Nanobody edits against a Bifidobacterium choloepi nucleotidyltransferase domain-containing protein

Target sequence: MPPTAALPAIRNIVAASKPLARQHGVTALYLFGSMAKGTATETSDVDLIYEMDDSRDWRETEAFRADLRAVLHREIDLVRKSYLEIPKTDPYERELQDLFIRSVAKGPLIRILPDDGDAR

Starting nanobody (VHH) sequence: QVQLQESGGGLVQAGGSLRLSCTTSGLGSGIKVLSWFRQAPGEEREFVGAIRLKGFRPDYADSVKGRFTISRDNAKNTFYLQMNSLKTEDTAVYYCAASKGGSTFFSSAYDYWGQGTQVTVSS

Computed backbone of the complex, before any changes:
């Protein structure tokens, strides 16, 4: 099966996001949603799951979003990796969290970071 | 046309709870984020929390995490802020807002605003 990363739009997102992510202390980055599925339209967001160095806070996340938006010319939806990993205690939020995780699991998840070389 | 109307504000004692509502209309396919902001007298508008309509993922300001919960009732076109363990510093006018962008903590990212509802927390 050819990898979804062969699509021109996906390749552009990977190439542009990787150096910006490193600059902002992002340690894991994954593309999901319509861009990863190949179903994106002109108004589709770029949907990313990220993990960031513990020394950084929400200000760094917002700066990362702004840099991505400037380079990709699209709205950016950043999801913290911990959202998928740490169960919510509120039952309503837990149900929505479970639906989100299931939705992500149904489609491709394209790893941008760590690189195969970085994973060592 | 996007319209937002807050309700449910009032006077409550510290430690108490209050539920705010934001009735929405005209959101269309362009609106991606709904949020709550608040403004105390003499202060700038402060982010409280947001939900992303795609997947409904709430996010909160650190000052309210664990105390406030965002929820939505699509059948009623209503977006809620459940406020528990209220403190006097939560006293403010609360606004709901809508954005065509992704989730953001800055009021300047929001083009559509309600008129606000007063919350007063007494000691």
């Amino acid at each position: 099966m050819p990898p979804t990363a062969a699509l021109p739009a996906i390749r552009n997102i990977v190439a542009a996001s990787k150096p910006l992510a490193r600059q902002h202390g992002v340690t894991a980055l994954y593309l999901f949603g319509s861009m990863a599925k190949g179903t994106a339209t002109e108004t589709s967001d770029v949907d990313l799951i990220y993990e960031m160095d513990d020394s950084r806070d929400w200000r760094e996340t917002e700066a990362f979003r702004a840099d991505l938006r400037a380079v990709l010319h699209r709205e950016i939806d950043l999801v913290r990796k911990s959202y998928l990993e740490i169960p919510k205690t509120d039952p309503y939020e837990r149900e929505l969290q479970d639906l989100f995780i299931r939705s992500v699991a149904k489609g491709p998840l394209i790893r941008i970071l760590p690189d195969d070389g970085d994973a060592r | 046309q996007v319209q937002l109307q807050e309700s449910g504000g009032g006077l409550v004692q510290a430690g108490g709870s209050l539920r705010l509502s934001c009735t929405t209309s005209g959101l269309g396919s362009g609106i991606k984020v709904l949020s709550w902001f608040r403004q105390a007298p003499g202060e700038e508008r402060e982010f409280v929390g947001a939900i992303r309509l795609k997947g409904f993922r709430p996010d909160y300001a650190d000052s309210v995490k664990g105390r406030f919960t965002i929820s939505r009732d699509n059948a009623k076109n209503t977006f809620y802020l459940q406020m528990n363990s209220l403190k006097t510093e939560d006293t403010a006018v609360y606004y709901c807002a809508a954005s065509k962008g992704g989730s953001t903590f800055f009021s300047s990212a929001y083009d559509y605003w309600g008129q606000g509802t007063q919350v007063t927390v007494s000691s």

The site on this protein combines an acidic patch (D45, D47, E75, D77), a helical face (W58, T61, E62, R65) and a stretch from V79 to L96. In the starting nanobody, K32 of CDR1 and R52, K54 and R57 of CDR2 form salt bridges with the patch, CDR3 rests on the helical face, and framework residues meet target Y92 and E93.

Numbering is sequential along each chain, and residues below belong to the nanobody unless marked as the target's. All structures are computed, and each edit's effect is inferred from the predicted interface rather than measured.

Step 1. P58T with F105Y is predicted to boost binding over the starting design, and the variant becomes the current lead. P58 only rests against target E93, whereas threonine hydrogen-bonds to it. Y105 keeps the aromatic packing on target W58 and E62. The new bond may explain the gain, but neither edit is tested alone.

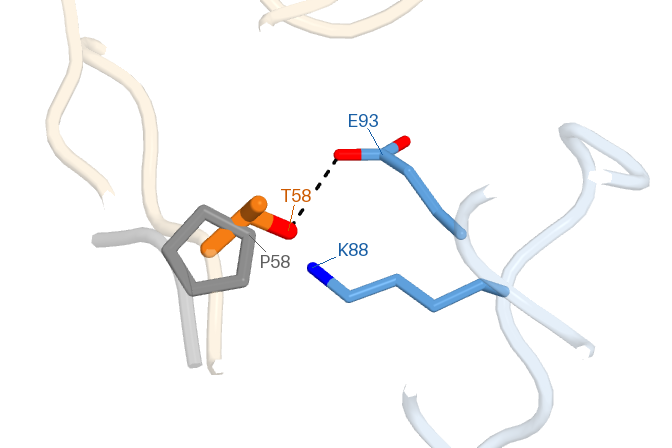
P58T beside target K88 and E93, with the old side chain gray, the new one orange and target residues blue. Throughout, dashed lines are the polar contacts of just the one model drawn; the text goes by what most predictions agree on, which may be fewer bonds.

Step 2. F56G and F106D are expected to enhance affinity, and both are carried forward. Glycine gives up most of the contact with target L96, while aspartate still lies against target W58. Elsewhere, T58 gains a hydrogen bond to target K88, T104 and Y105 gain backbone hydrogen bonds to target E62, and R57 leaves target F100. Removing two bulky rings may let the loops settle more favorably.

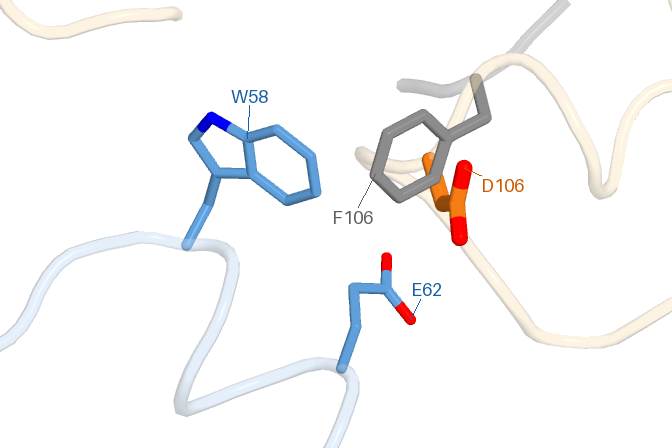
F106D beside target W58 and E62.

Step 3. K54R, R57F and G101S together score far below the current lead and are dropped. The variant cannot be placed reliably, so its contacts are unknown. Of the original residues, only R57 is well engaged, pairing with target D77 and lying against target V79 and Y83, so losing its charge is a plausible cause.

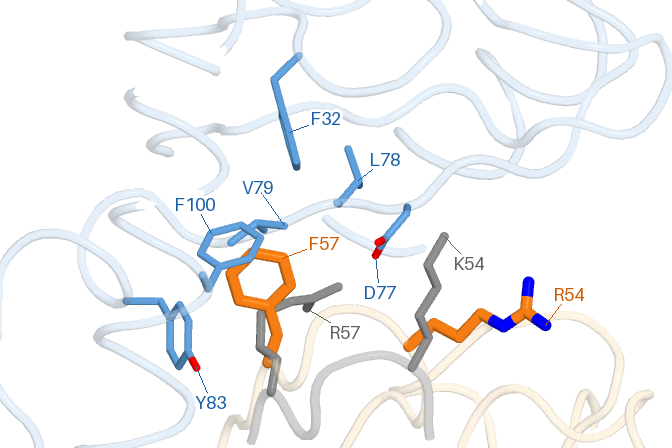
R57F and K54R laid onto the earlier pose, near target D77, V79 and Y83.

Step 4. G56L, D59H and Y105R are predicted to diminish binding sharply, leaving no dependable model of the complex. In the current lead, D59 forms a salt bridge with target R80, while Y105 hydrogen-bonds to that arginine and packs against target W58, T61 and E62. Removing an acid and adding a positive charge near target R80 could turn attraction into repulsion.

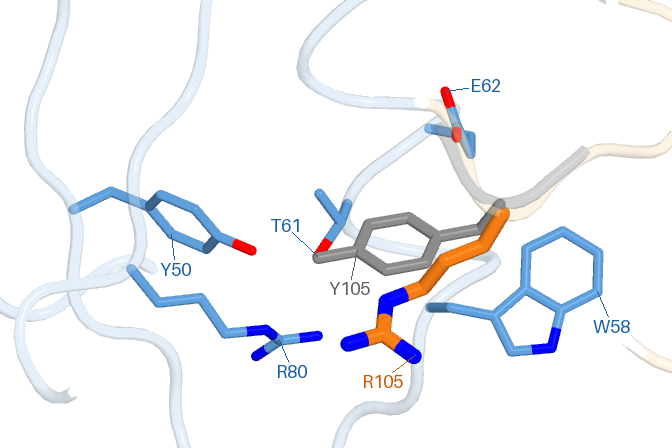
Y105R laid onto the earlier pose, near target W58, T61, E62 and R80.

Step 5. K32R, K54R and G101S score above the current lead and are kept. R32 retains the salt bridge to target D45 and adds packing on target E75. K54 has no stable partner in the preceding design, but R54 bridges target D47 and D77, perhaps because its broad guanidinium group can span neighboring acids. S101 only grazes target R69 and E75. With K54R and G101S accepted here, R57F becomes the likelier culprit in step 3.

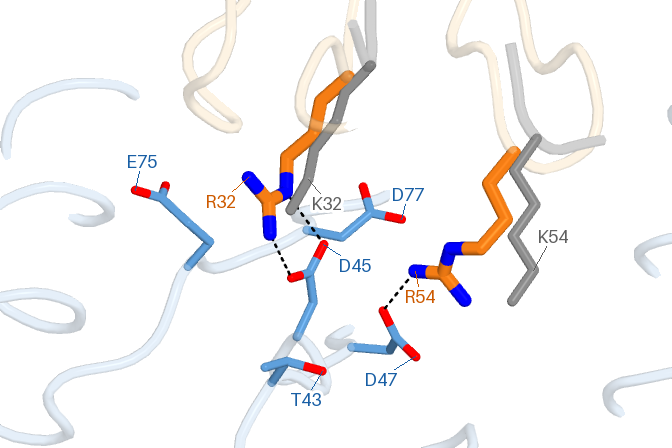
K32R and K54R beside target D45, D47, E75 and D77.

Step 6. G55I with G102A is expected to reduce affinity greatly and is discarded. I55 reaches target F100, where glycine only skims target L96. A102 keeps the backbone hydrogen bond to target E75 but loses the one to target R65, and R57 loses its salt bridge to target D77. New polar contacts from R52 and R54 apparently do not compensate.

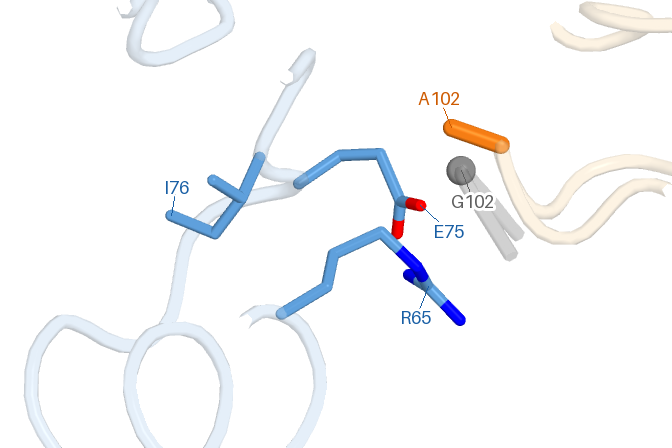
G102A beside target R65, E75 and I76.

Step 7. R54W, T104E and Y105E score far below the current lead, and no trustworthy pose emerges. Tryptophan cannot replace the salt bridges from R54 to target D47 and D77. The glutamates remove the Y105 ring and put negative charge beside target E62, so any of the three edits could contribute.

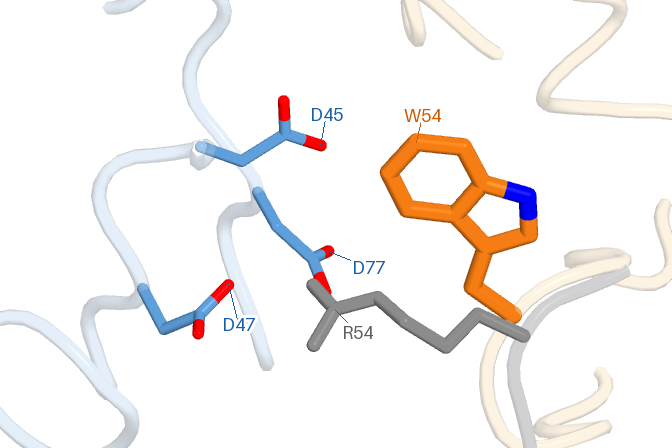
R54W laid onto the earlier pose, near target D45, D47 and D77.

Step 8. R57F with K100R is predicted to diminish binding and is not kept. Phenylalanine preserves the packing on target V79 and Y83 but cannot pair with target D77, and Y105 loses its hydrogen bond to target R80. Neither residue at position 100 holds a steady contact, which suggests that the loss comes mainly from position 57.

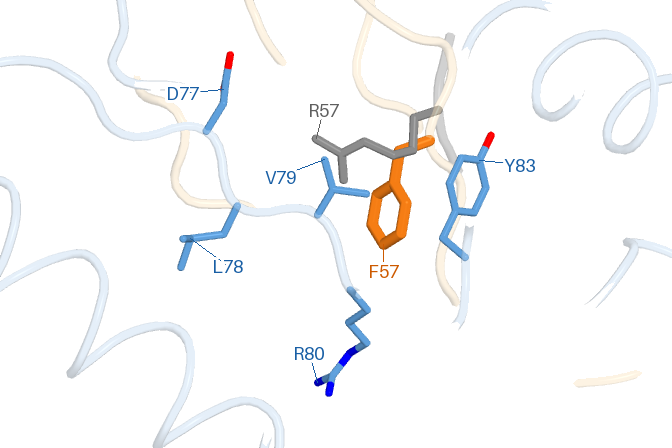
R57F beside target D77, V79, R80 and Y83.

Step 9. G55I, R57F and A109E score about level with the current lead, which stays. F57 again gives up the salt bridge to target D77, and I55 again meets target F100. E109 forms a salt bridge with target R65, where alanine has no lasting contact. This pairing may offset the losses, and the result shows that neither G55I nor R57F always brings a lower score.

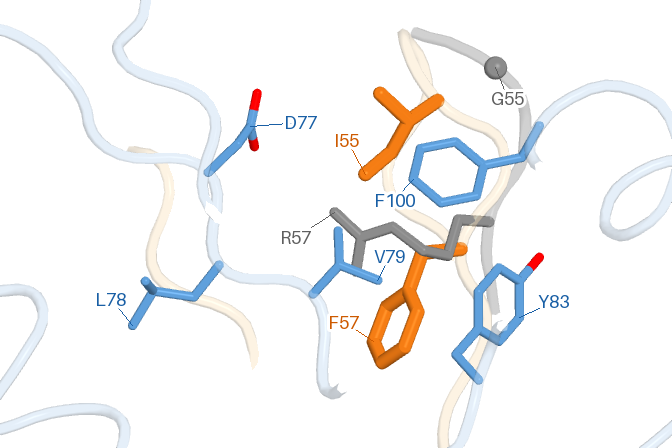
R57F and G55I beside target D77, V79, Y83 and F100.

Step 10. R52H with T104Q leaves predicted affinity essentially unchanged and is not adopted. Histidine gives up the salt bridge to target D77 but also removes a positive charge near target R65, effects that may cancel. Q104 loses the backbone hydrogen bond to target E62, while R54 gains a salt bridge to target D45.

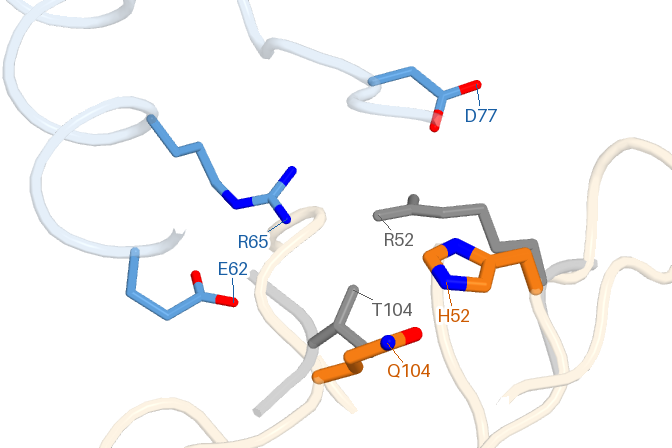
R52H and T104Q beside target E62, R65 and D77.

Step 11. R32Y, R52S and T104N are expected to reduce affinity steeply, and the variant finds no convincing placement. The edits remove arginines that pair with target D45 and D77. Since positions 52 and 104 tolerate change in step 10, suspicion falls on losing R32, or both charges together, although the replacements differ.

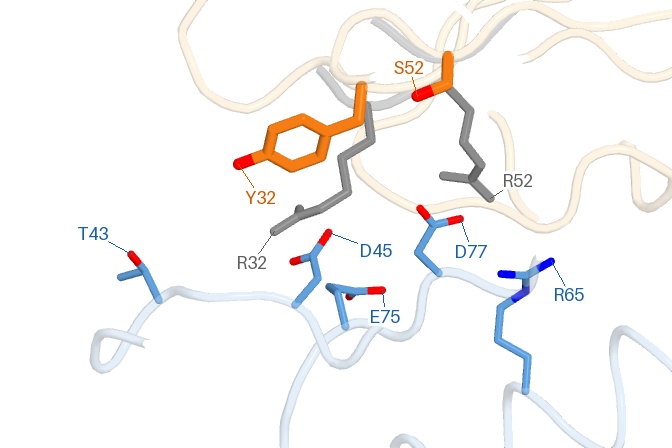
R32Y and R52S laid onto the earlier pose, near target D45, R65, E75 and D77.

Step 12. G102A with T104R scores below the current lead. As in step 6, A102 loses the backbone hydrogen bond to target R65, though here it touches target D77. R104 trades the bond to target E62 for one to the backbone of target L78, and Y105 loses its hydrogen bonds to target E62 and R80. The new contacts seem to come at the expense of the loop's existing fit.

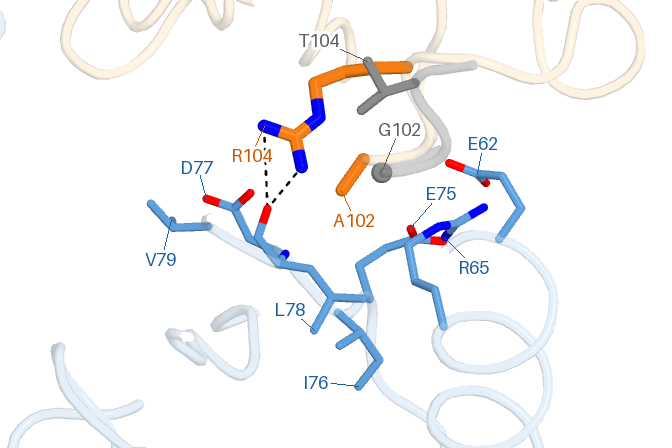
G102A and T104R beside target E62, R65, E75, D77 and L78.

Step 13. G56Q, S103D and Y105N are predicted to diminish binding severely, with no reliable pose to inspect. S103 hydrogen-bonds to target E62 in the current lead, so an aspartate there would probably be repelled. Asparagine also lacks the broad ring that Y105 lays against target W58 and T61.

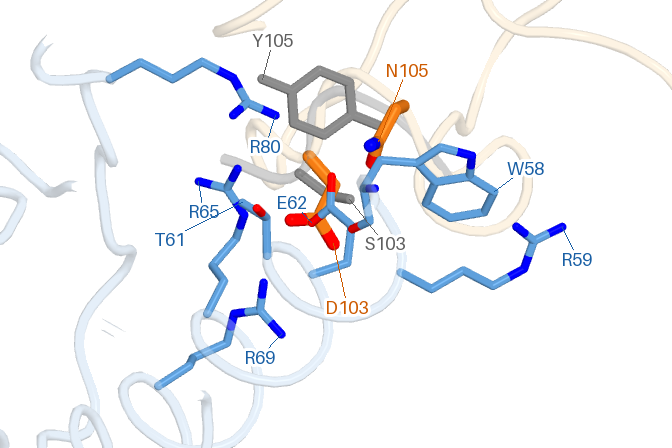
Y105N and S103D laid onto the earlier pose, near target W58, T61, E62 and R65.

Step 14. R32T with G102W scores far below the current lead. Tryptophan replaces the glycine's backbone bonds with a hydrogen bond to target D45 and packing across target D45, E75, I76 and D77. However, T32 loses the salt bridge to target D45, and R52 loses its own to target D77. Covering the acidic patch with a ring appears a poor substitute for pairing its charges.

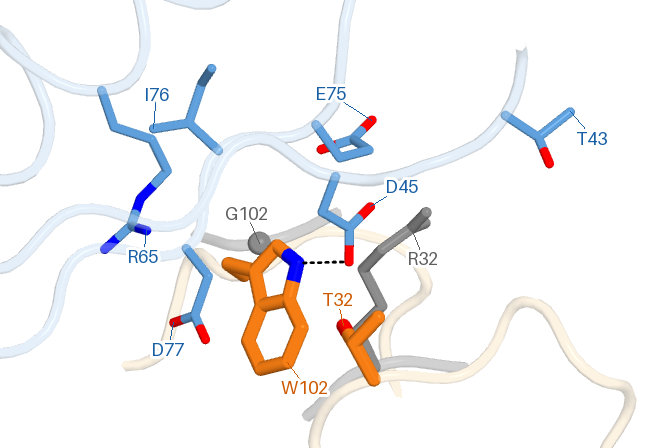
G102W and R32T beside target D45, E75, I76 and D77.

Step 15. S103T and Y105K are expected to reduce affinity by a wide margin, and the binding geometry becomes uncertain. Threonine retains a hydroxyl like that of S103, which bonds to target E62, so lysine is the likelier cause. It removes the ring from target W58 and, like arginine in step 4, would bring positive charge near target R80.

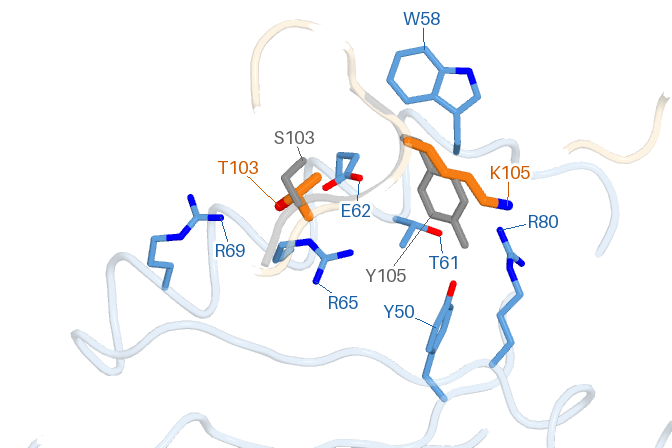
Y105K and S103T laid onto the earlier pose, near target W58, T61, E62 and R80.

Step 16. R54K, K100R and T104I score below the current lead. Lysine keeps the salt bridge to target D47 but not the one to target D77, consistent with the advantage of arginine inferred in step 5. I104 preserves the backbone bond to target E62, and R100 merely brushes target E75. Y105 also loses its bond to target R80, so position 54 may not be the only cause.

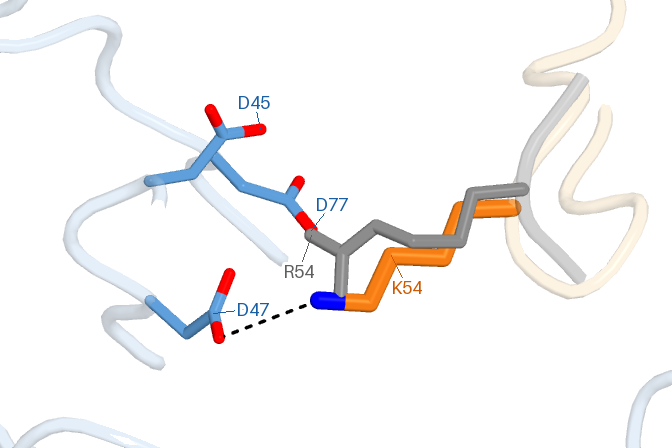
R54K beside target D45, D47 and D77.

Step 17. I51A with G56Y is predicted to diminish binding and is set aside. Alanine loses a faint contact with target Y92, and tyrosine restores aromatic packing on target L96. Meanwhile, hydrogen bonds from G102 to target E75 and from Y105 to target R80 disappear. As step 2 suggests, a ring at position 56 may cost contacts elsewhere, although shortening I51 could also disturb the loop.

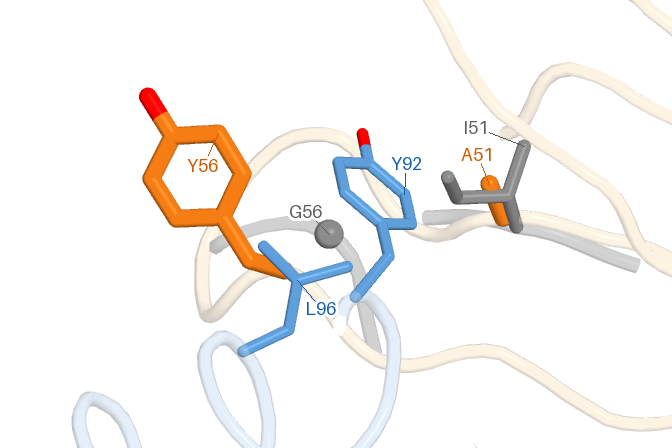
G56Y and I51A beside target Y92 and L96.

Step 18. T104D with Y105S is expected to reduce affinity substantially and is rejected. Serine still touches target W58 and keeps the backbone bond to target E62, but it no longer reaches target T61 or R80. D104 loses its own backbone bond to target E62, possibly because the two acids repel.

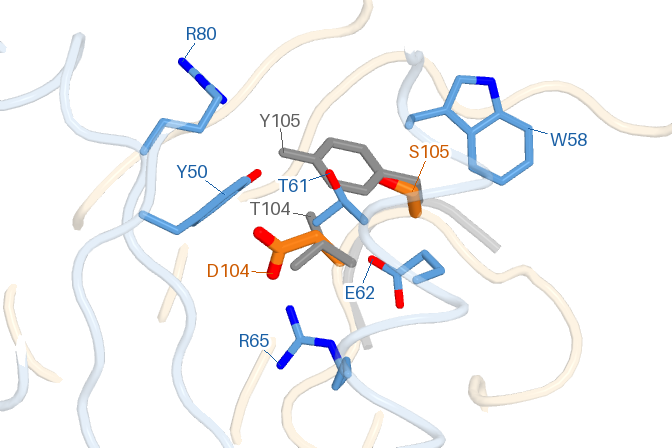
Y105S and T104D beside target W58, T61, E62, R65 and R80.

The best design is the one from step 5, which scores far above the start and has a confidently predicted interface. It carries K32R, K54R, F56G, P58T, G101S, F105Y and F106D.

Final sequence: QVQLQESGGGLVQAGGSLRLSCTTSGLGSGIRVLSWFRQAPGEEREFVGAIRLRGGRTDYADSVKGRFTISRDNAKNTFYLQMNSLKTEDTAVYYCAASKSGSTYDSSAYDYWGQGTQVTVSS

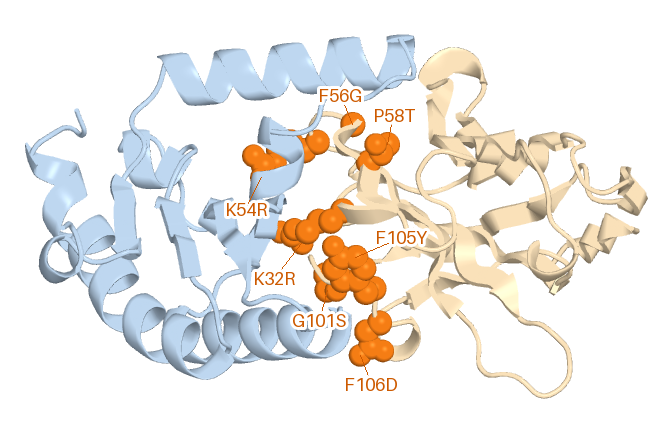
The final complex, with the target pale blue, the nanobody pale orange and side chains that differ from the start as orange spheres.

The predictions favor arginines at nanobody positions 32, 54 and 57, facing target D45, D47 and D77. R52, which also sits near the positive target R65, appears more negotiable. Against the helical face they favor tyrosine at 105, which packs on target W58 and T61 and hydrogen-bonds to target R80, supported by glycine at 102 and small hydroxyl-bearing residues at 103 and 104. T58 and Y60 supply hydrogen bonds to target E93, D59 pairs with target R80, and glycine suffices at 56.

The predictions disfavor stripping positive charge from the residues facing the acidic patch, placing acids at 103 to 105 near target E62, replacing the ring at 105, and enlarging G102. Because every step combines edits, these preferences rest on recurring patterns rather than isolated tests.